Side-chain replacements in a minibinder against a Cellvibrionales protein

The target is a virulence factor domain-containing protein from Cellvibrionales.

Target sequence: MQKIEVFWRDIPAQILVKSGRVRGKVLLTHRFQAAIDRAAMRAGKGSSDDYLQDWRRVTSTIEGEGSPQALAQQFADAVEAAYSDADIKQLVAAKGLRVASA

Starting binder: QKKKKLSEEEEKKLKKLYAKHFELLRGIQIIYMDVIFELEDEDEDSEEGREIIAIAIAKLKELFEKFAGFTDEEFKKFLKNL

The two are predicted to dock like this:
Amino acid sequence: MQKIEVFWRDIPAQILVKSGRVRGKVLLTHRFQAAIDRAAMRAGKGSSDDYLQDWRRVTSTIEGEGSPQALAQQFADAVEAAYSDADIKQLVAAKGLRVASA
Amino acid sequence: QKKKKLSEEEEKKLKKLYAKHFELLRGIQIIYMDVIFELEDEDEDSEEGREIIAIAIAKLKELFEKFAGFTDEEFKKFLKNL
Repeated sequence: MQKIEVFWRDIPAQILVKSGRVRGKVLLTHRFQAAIDRAAMRAGKGSSDDYLQDWRRVTSTIEGEGSPQALAQQFADAVEAAYSDADIKQLVAAKGLRVASA
Repeated sequence: QKKKKLSEEEEKKLKKLYAKHFELLRGIQIIYMDVIFELEDEDEDSEEGREIIAIAIAKLKELFEKFAGFTDEEFKKFLKNL
């Protein structure tokens, strides 16, 4: 089973899960979506080519019980819980780039 | 001394419009990535493949309508740059 994490730079945007032909998709909540827009604006990436080059996918093989949609929701919930609003503001201020921990 | 610079209010309006530009680009990218994800197991010429593409086109139209003043010309330009 595959998990696909979609990012703009280091800002999470969407979780996708696939098992054979069965697929699940969860878009992260508005605070992540708005963060991507604000980070891109701060970065000065006004052309579509410059902006699009920073979208990336991270694919991993996972094991889990339940439907791909249920797993996608669980992973999205984990991301939502892992990022405070302060963490998101920090990503925006850094133009979408992750700030090193401590 | 006289500047043809934007007023503070005009600057704020332009920043808001510029932010909507990125909102549009993000929406398009998400729709595009969804299509790629959905088509991995489908022939794009199949009934299911054609339905996936038709839904994506409908979502793109809805997205462009959300941003008043965006023309078909801008949408066509964006598609060429993908």

Every structure and binding effect described here comes from computation rather than measurement.

The first step puts asparagine in place of the binder's Phe22, which rests against target Asp37, Ala40, Met41, Lys45, Gly46 and Tyr51, and tryptophan in place of Asp41, which pairs with target Lys18 and Arg23. The variant ranks lower, so the starting design remains the baseline. Asn22 only grazes its patch, and Trp41 trades the salt bridges for contacts with target Gly20 and Arg21. Either loss could be responsible.

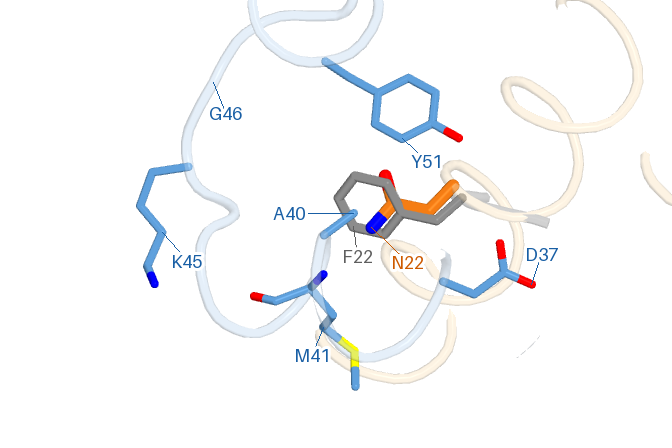
Asparagine in place of Phe22 near target Met41 and Tyr51, with the old side chain gray, the new one orange and target residues blue. Only one of the repeated predictions is pictured each time, with dashes for its possible hydrogen bonds; some don't hold up in repeat predictions, and the text doesn't count them.

Next, leucine goes in place of Ile30, which touches target Leu27 and Trp55, and methionine in place of Glu42, a partner of target Arg21. The pair is predicted to be neutral and is not kept. Leucine preserves both hydrophobic contacts. Met42 hardly reaches the arginine, but the binder's Glu48 picks up the salt bridge, perhaps compensating.

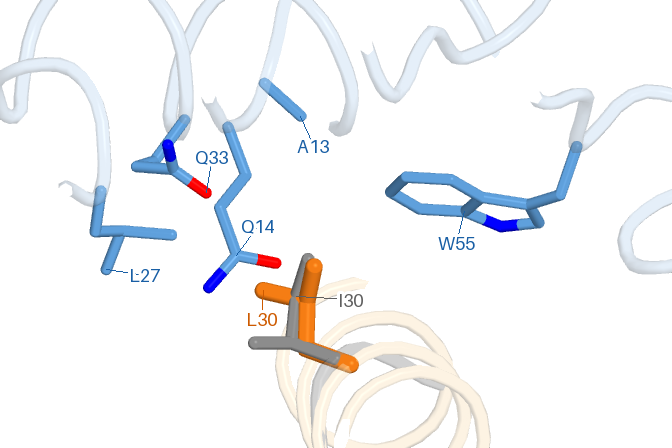
Leucine in place of Ile30, beside target Leu27 and Trp55.

The third step tries asparagine in place of Met33, which lies against target Val6 and Arg57, and arginine in place of Asp34, which hydrogen-bonds to target Gln14 and touches target Lys25. This ranks far lower, with no reliable binding geometry. Lost hydrophobic contact or a positive charge beside that lysine might explain it.

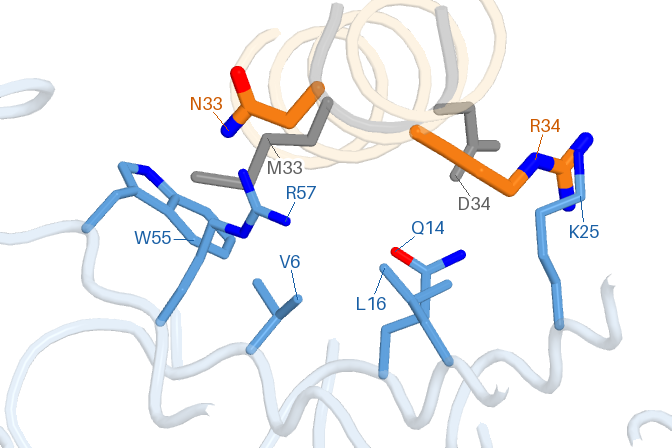
Asn33 and Arg34 overlaid on the baseline pose, near target Val6, Gln14 and Lys25.

Lysine now goes in place of Tyr18, which touches target Met41, and asparagine in place of Asp34, the neighbor of target Gln14 and Lys25. The variant comes out ahead in the prediction and becomes the baseline. Asn34 keeps both contacts, while the new lysine only brushes the methionine, and the binder's His21 and Phe22 lose target Gly46. These contacts do not explain the gain.

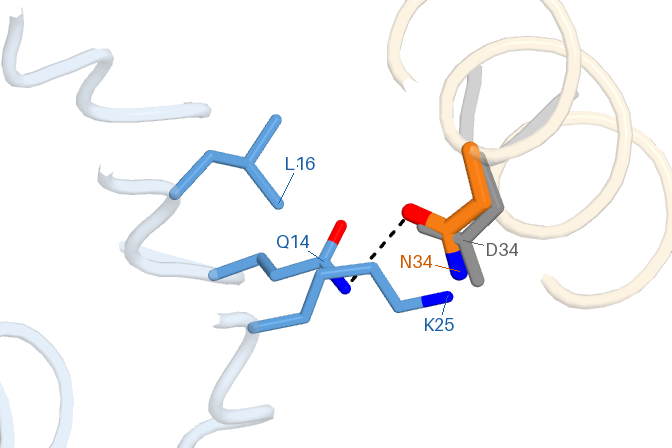
Asparagine in place of Asp34, beside target Gln14 and Lys25.

Step five uses isoleucine in place of Leu25, arginine in place of Glu38 and leucine in place of Asp41. The old residues respectively touch target Tyr51, pair with target Lys25, and pair with target Lys18 and Arg23. The combination is predicted to be strongly deleterious and cannot be placed with confidence. Removing two acids and adding a base plausibly clashes with this positively charged surface.

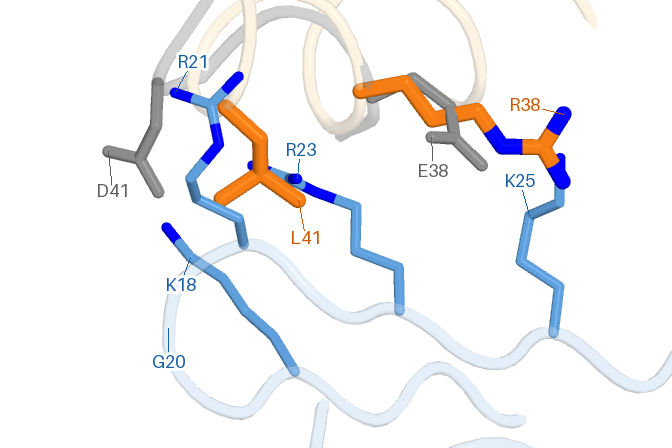
Arg38 and Leu41 overlaid on the baseline pose, near target Lys18, Arg23 and Lys25.

The binder's Arg26 hydrogen-bonds to target Gln33, pairs with target Asp37 and touches target Ile36 and Trp55. Step six puts tyrosine in its place, along with arginine in place of Glu40 and lysine in place of Glu42, the partners of target Lys18 and Arg21. The design falls far behind in the prediction, and its pose is uncertain. All three replacements remove salt bridges, and two probably add repulsion.

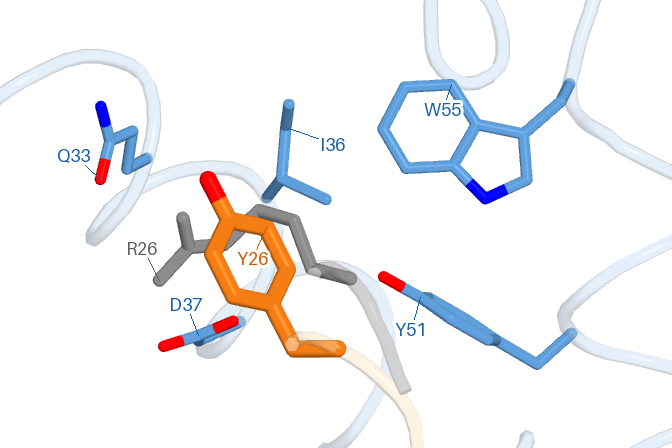
Tyrosine in place of Arg26, near target Gln33, Asp37 and Trp55.

Step seven places lysine at that same well-connected Arg26, with leucine in place of Glu23, which grazes target Asp37, and aspartate in place of Asn34, beside target Gln14 and Lys25. It ranks much lower. Leu23 makes no lasting contact, Asp34 pairs with target Lys25, and the binder's Ile30 loses its hydrophobic partners. Lys26 holds target Asp37 but loses the rest, suggesting that charge alone cannot substitute for arginine's broad hydrogen-bonding tip.

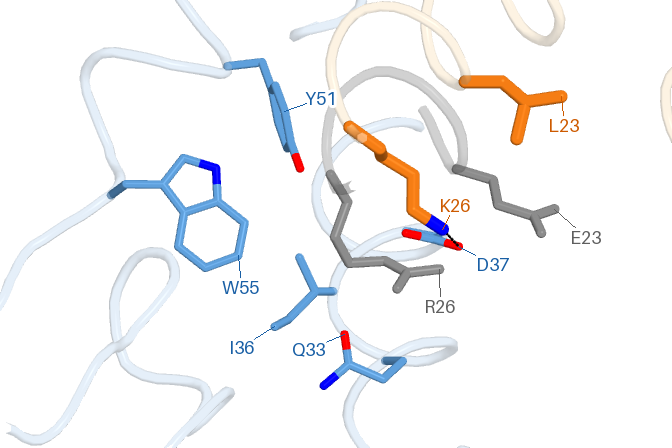
Leu23 and Lys26 on the binder, with target Gln33, Asp37 and Trp55.

Then come lysine in place of Ile30, against target Leu27 and Trp55, and glutamine in place of Glu48, which pairs with target Arg21. The predicted effect is severely deleterious, leaving no trustworthy pose. A charge probably suits this hydrophobic patch poorly, though the missing acid may also matter.

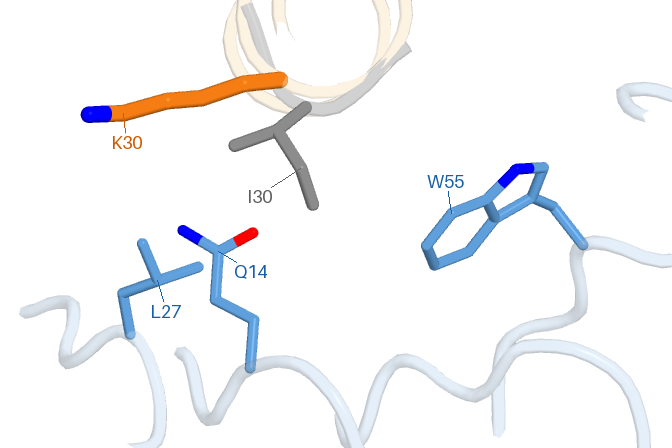
Lysine in place of Ile30, near target Leu27 and Trp55.

Step nine combines isoleucine in place of Leu25, on target Tyr51, with methionine in place of Glu38, the partner of target Lys25. It ranks far below the baseline, without a dependable pose. As in step five, the acid is removed and a beta-branched residue enters the helix, so the two possible causes remain entangled.

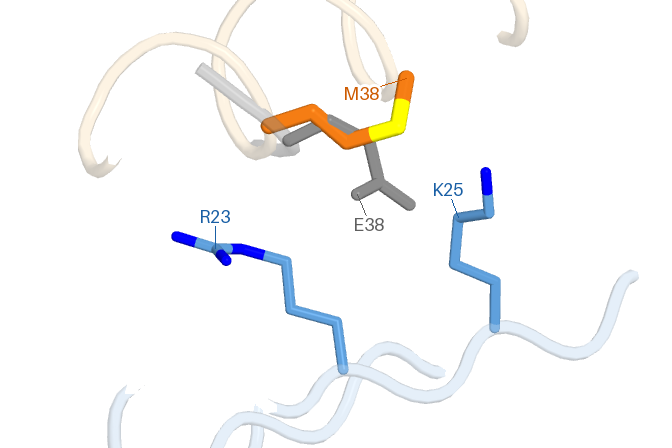
Met38 overlaid on the baseline pose, near target Arg23 and Lys25.

Step ten has aspartate in place of Glu23, near target Asp37; leucine in place of Met33, against target Val6, Trp55 and Arg57; and leucine in place of Phe37, which spans target Ile4, Leu16, Lys18, Arg23 and Lys25. The result comes out far behind in the prediction. Asp23 sits near a like charge, Leu33 just skims target Val6, and Leu37 retains only target Leu16. Leucine seems too small to cover the target's strands as the ring does.

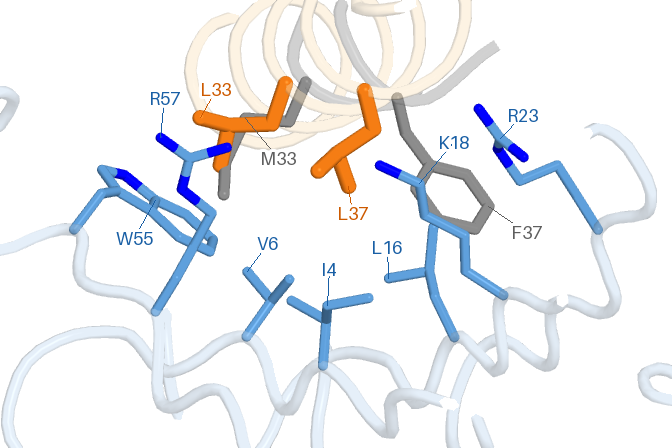
Leucines in place of Met33 and Phe37, near target Ile4, Val6 and Leu16.

The next replacements are leucine in place of Lys15, which touches target Met41, methionine in place of Glu40, and serine in place of Glu42. Those loop glutamates pair with target Lys18 and Arg21. The variant ranks much lower and has no well-defined placement. Losing two acids at once is a plausible cause, although Leu15 cannot be excluded.

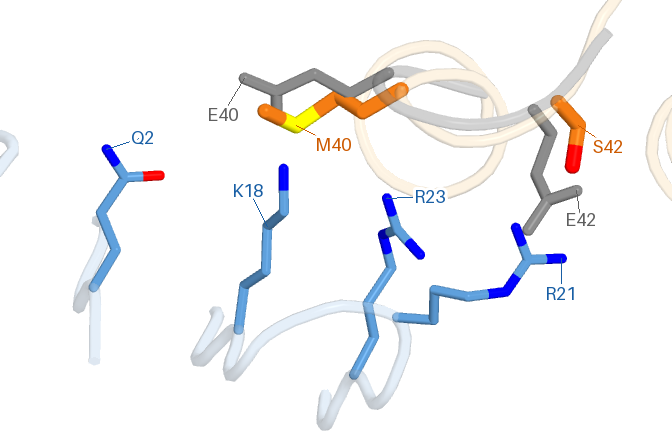
Met40 and Ser42 overlaid on the baseline pose, near target Lys18 and Arg21.

Step twelve puts glutamine in place of Asn34, beside target Gln14 and Lys25, and aspartates in place of Glu40 and Glu48, partners of target Lys18 and Arg21. Together they are predicted to be deleterious. Gln34 and Asp40 keep their contacts, but Asp48 loses its salt bridge, perhaps for lack of reach, and the binder's Ile30 leaves target Trp55.

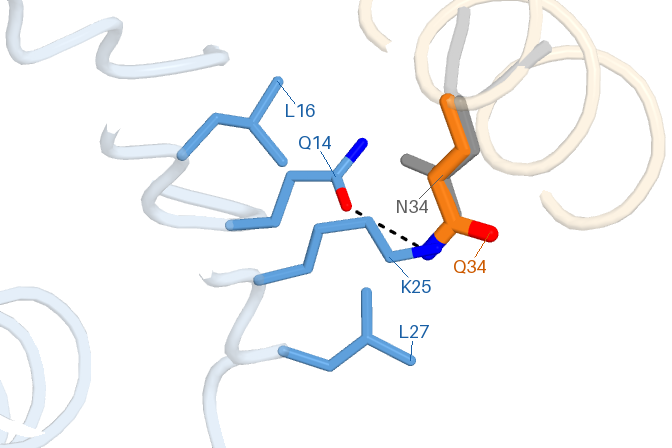
Glutamine in place of Asn34, beside target Gln14 and Lys25.

Histidines follow, in place of Ile30, on target Leu27 and Trp55, and of Phe37, spread across target Ile4, Leu16 and nearby basic residues. This design ranks far lower, and its binding geometry is unresolved. The polar rings are probably poor matches for these hydrophobic contacts.

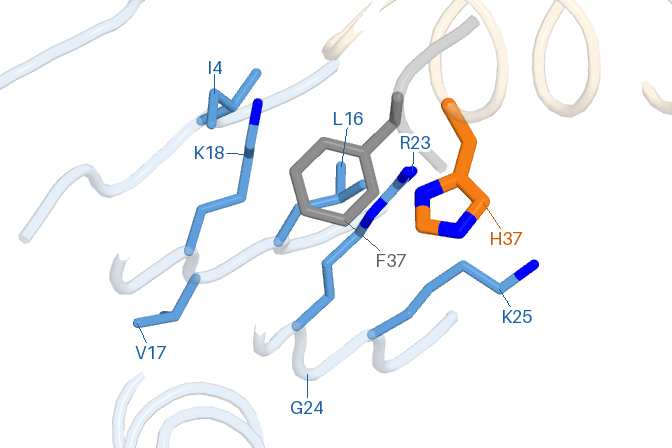
Histidine in place of Phe37, near target Ile4, Leu16 and Lys18.

Step fourteen brings phenylalanine in place of Gln29, which touches target Leu52 and Trp55; aspartate in place of Glu38, paired with target Lys25; and methionine in place of Leu79, which has no persistent target contact. The set is predicted to be beneficial and becomes the baseline. Phe29 lies against the tryptophan, Asp38 keeps the salt bridge, and Met79 stays clear of the target. The binder's Leu63 and Phe64 gain target Leu52, while its Arg26 and Ile30 lose some contacts. Better hydrophobic packing may be the reason, but no single replacement can be credited.

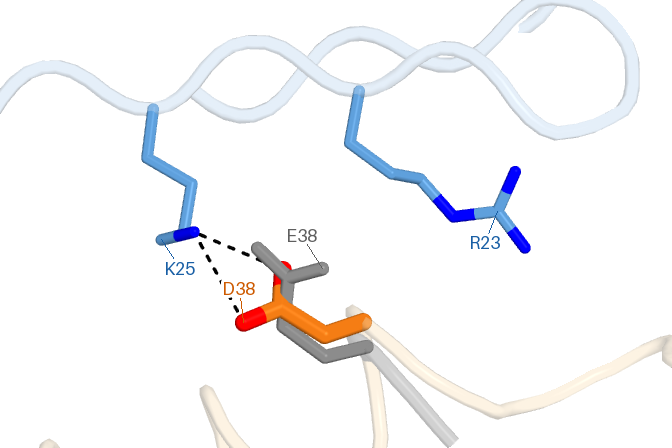
Aspartate in place of Glu38, near target Arg23 and Lys25.

Next is aspartate in place of Met33, which now only brushes target Arg57, with methionine in place of Leu60 and alanine in place of Lys61, neither of which regularly touches the target. The variant ranks lower. Asp33 gains a salt bridge and a backbone hydrogen bond with the arginine, and the other two remain out of contact. However, the binder's Leu63, Phe64 and Ala68 leave target Leu52, which may outweigh the gain.

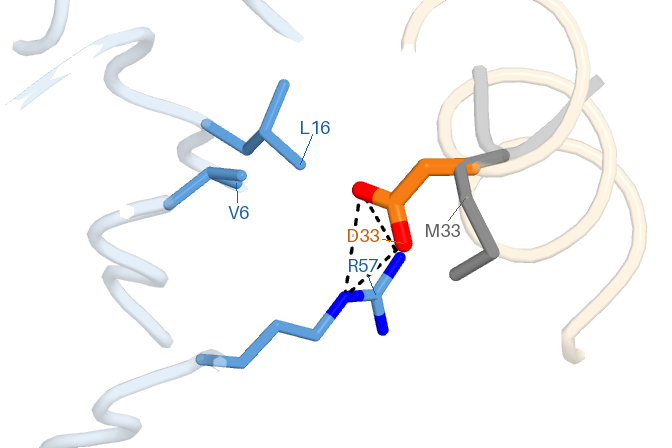
Aspartate in place of Met33, near target Val6 and Arg57.

Step sixteen pairs aspartate in place of Met33, near target Arg57, with glycine in place of Asp41, a partner of target Lys18. It comes out behind in the prediction. Asp33 bonds to the arginine again, but Gly41 loses its position's salt bridge, the pose shifts, and the binder's Leu63 and Phe64 again leave target Leu52. A new ion pair apparently need not repay losses elsewhere.

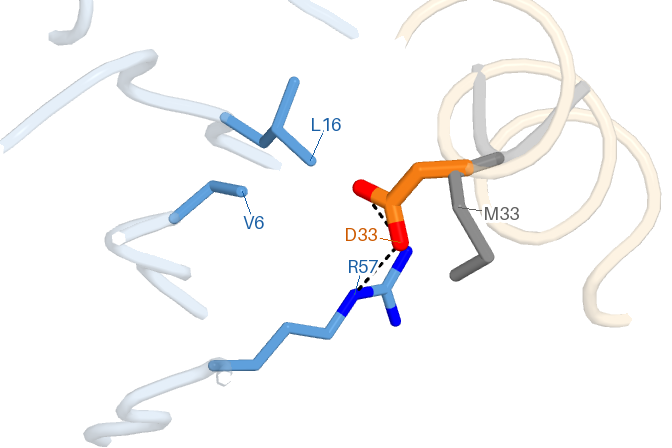
Aspartate in place of Met33, with target Val6, Leu16 and Arg57.

The best design is the one from step fourteen, carrying Lys18, Phe29, Asn34, Asp38 and Met79. It ranks far higher than the start, with a confidently predicted interface.

Final binder: QKKKKLSEEEEKKLKKLKAKHFELLRGIFIIYMNVIFDLEDEDEDSEEGREIIAIAIAKLKELFEKFAGFTDEEFKKFMKNL

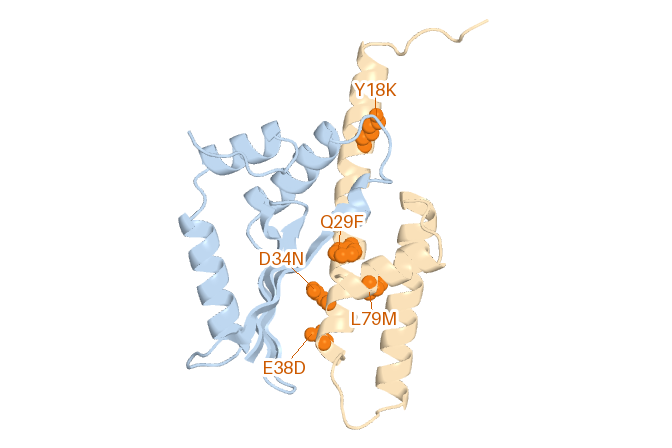
The final complex, with the target pale blue, the binder pale orange and side chains that differ from the start as orange spheres.

For this target, the predictions favor a hydrophobic helix face supported by matched charges, though every step combines replacements, so individual preferences are inferences. On the binder, they favor aromatic rings at 22, 29 and 37, leucine at 25, and isoleucine or leucine at 30, with Leu63, Phe64 and Ala68 covering target Leu52. Arginine suits position 26, facing target Gln33 and Asp37, and asparagine suits 34, beside target Gln14. Acids at binder positions 38, 40, 41, 42 and 44 complement target Lys18, Arg21 and Lys25. The predictions disfavor removing several of those acids or reversing their charge, putting polar residues at 22, 30 or 37, and gaining a salt bridge at 33 at the expense of packing elsewhere.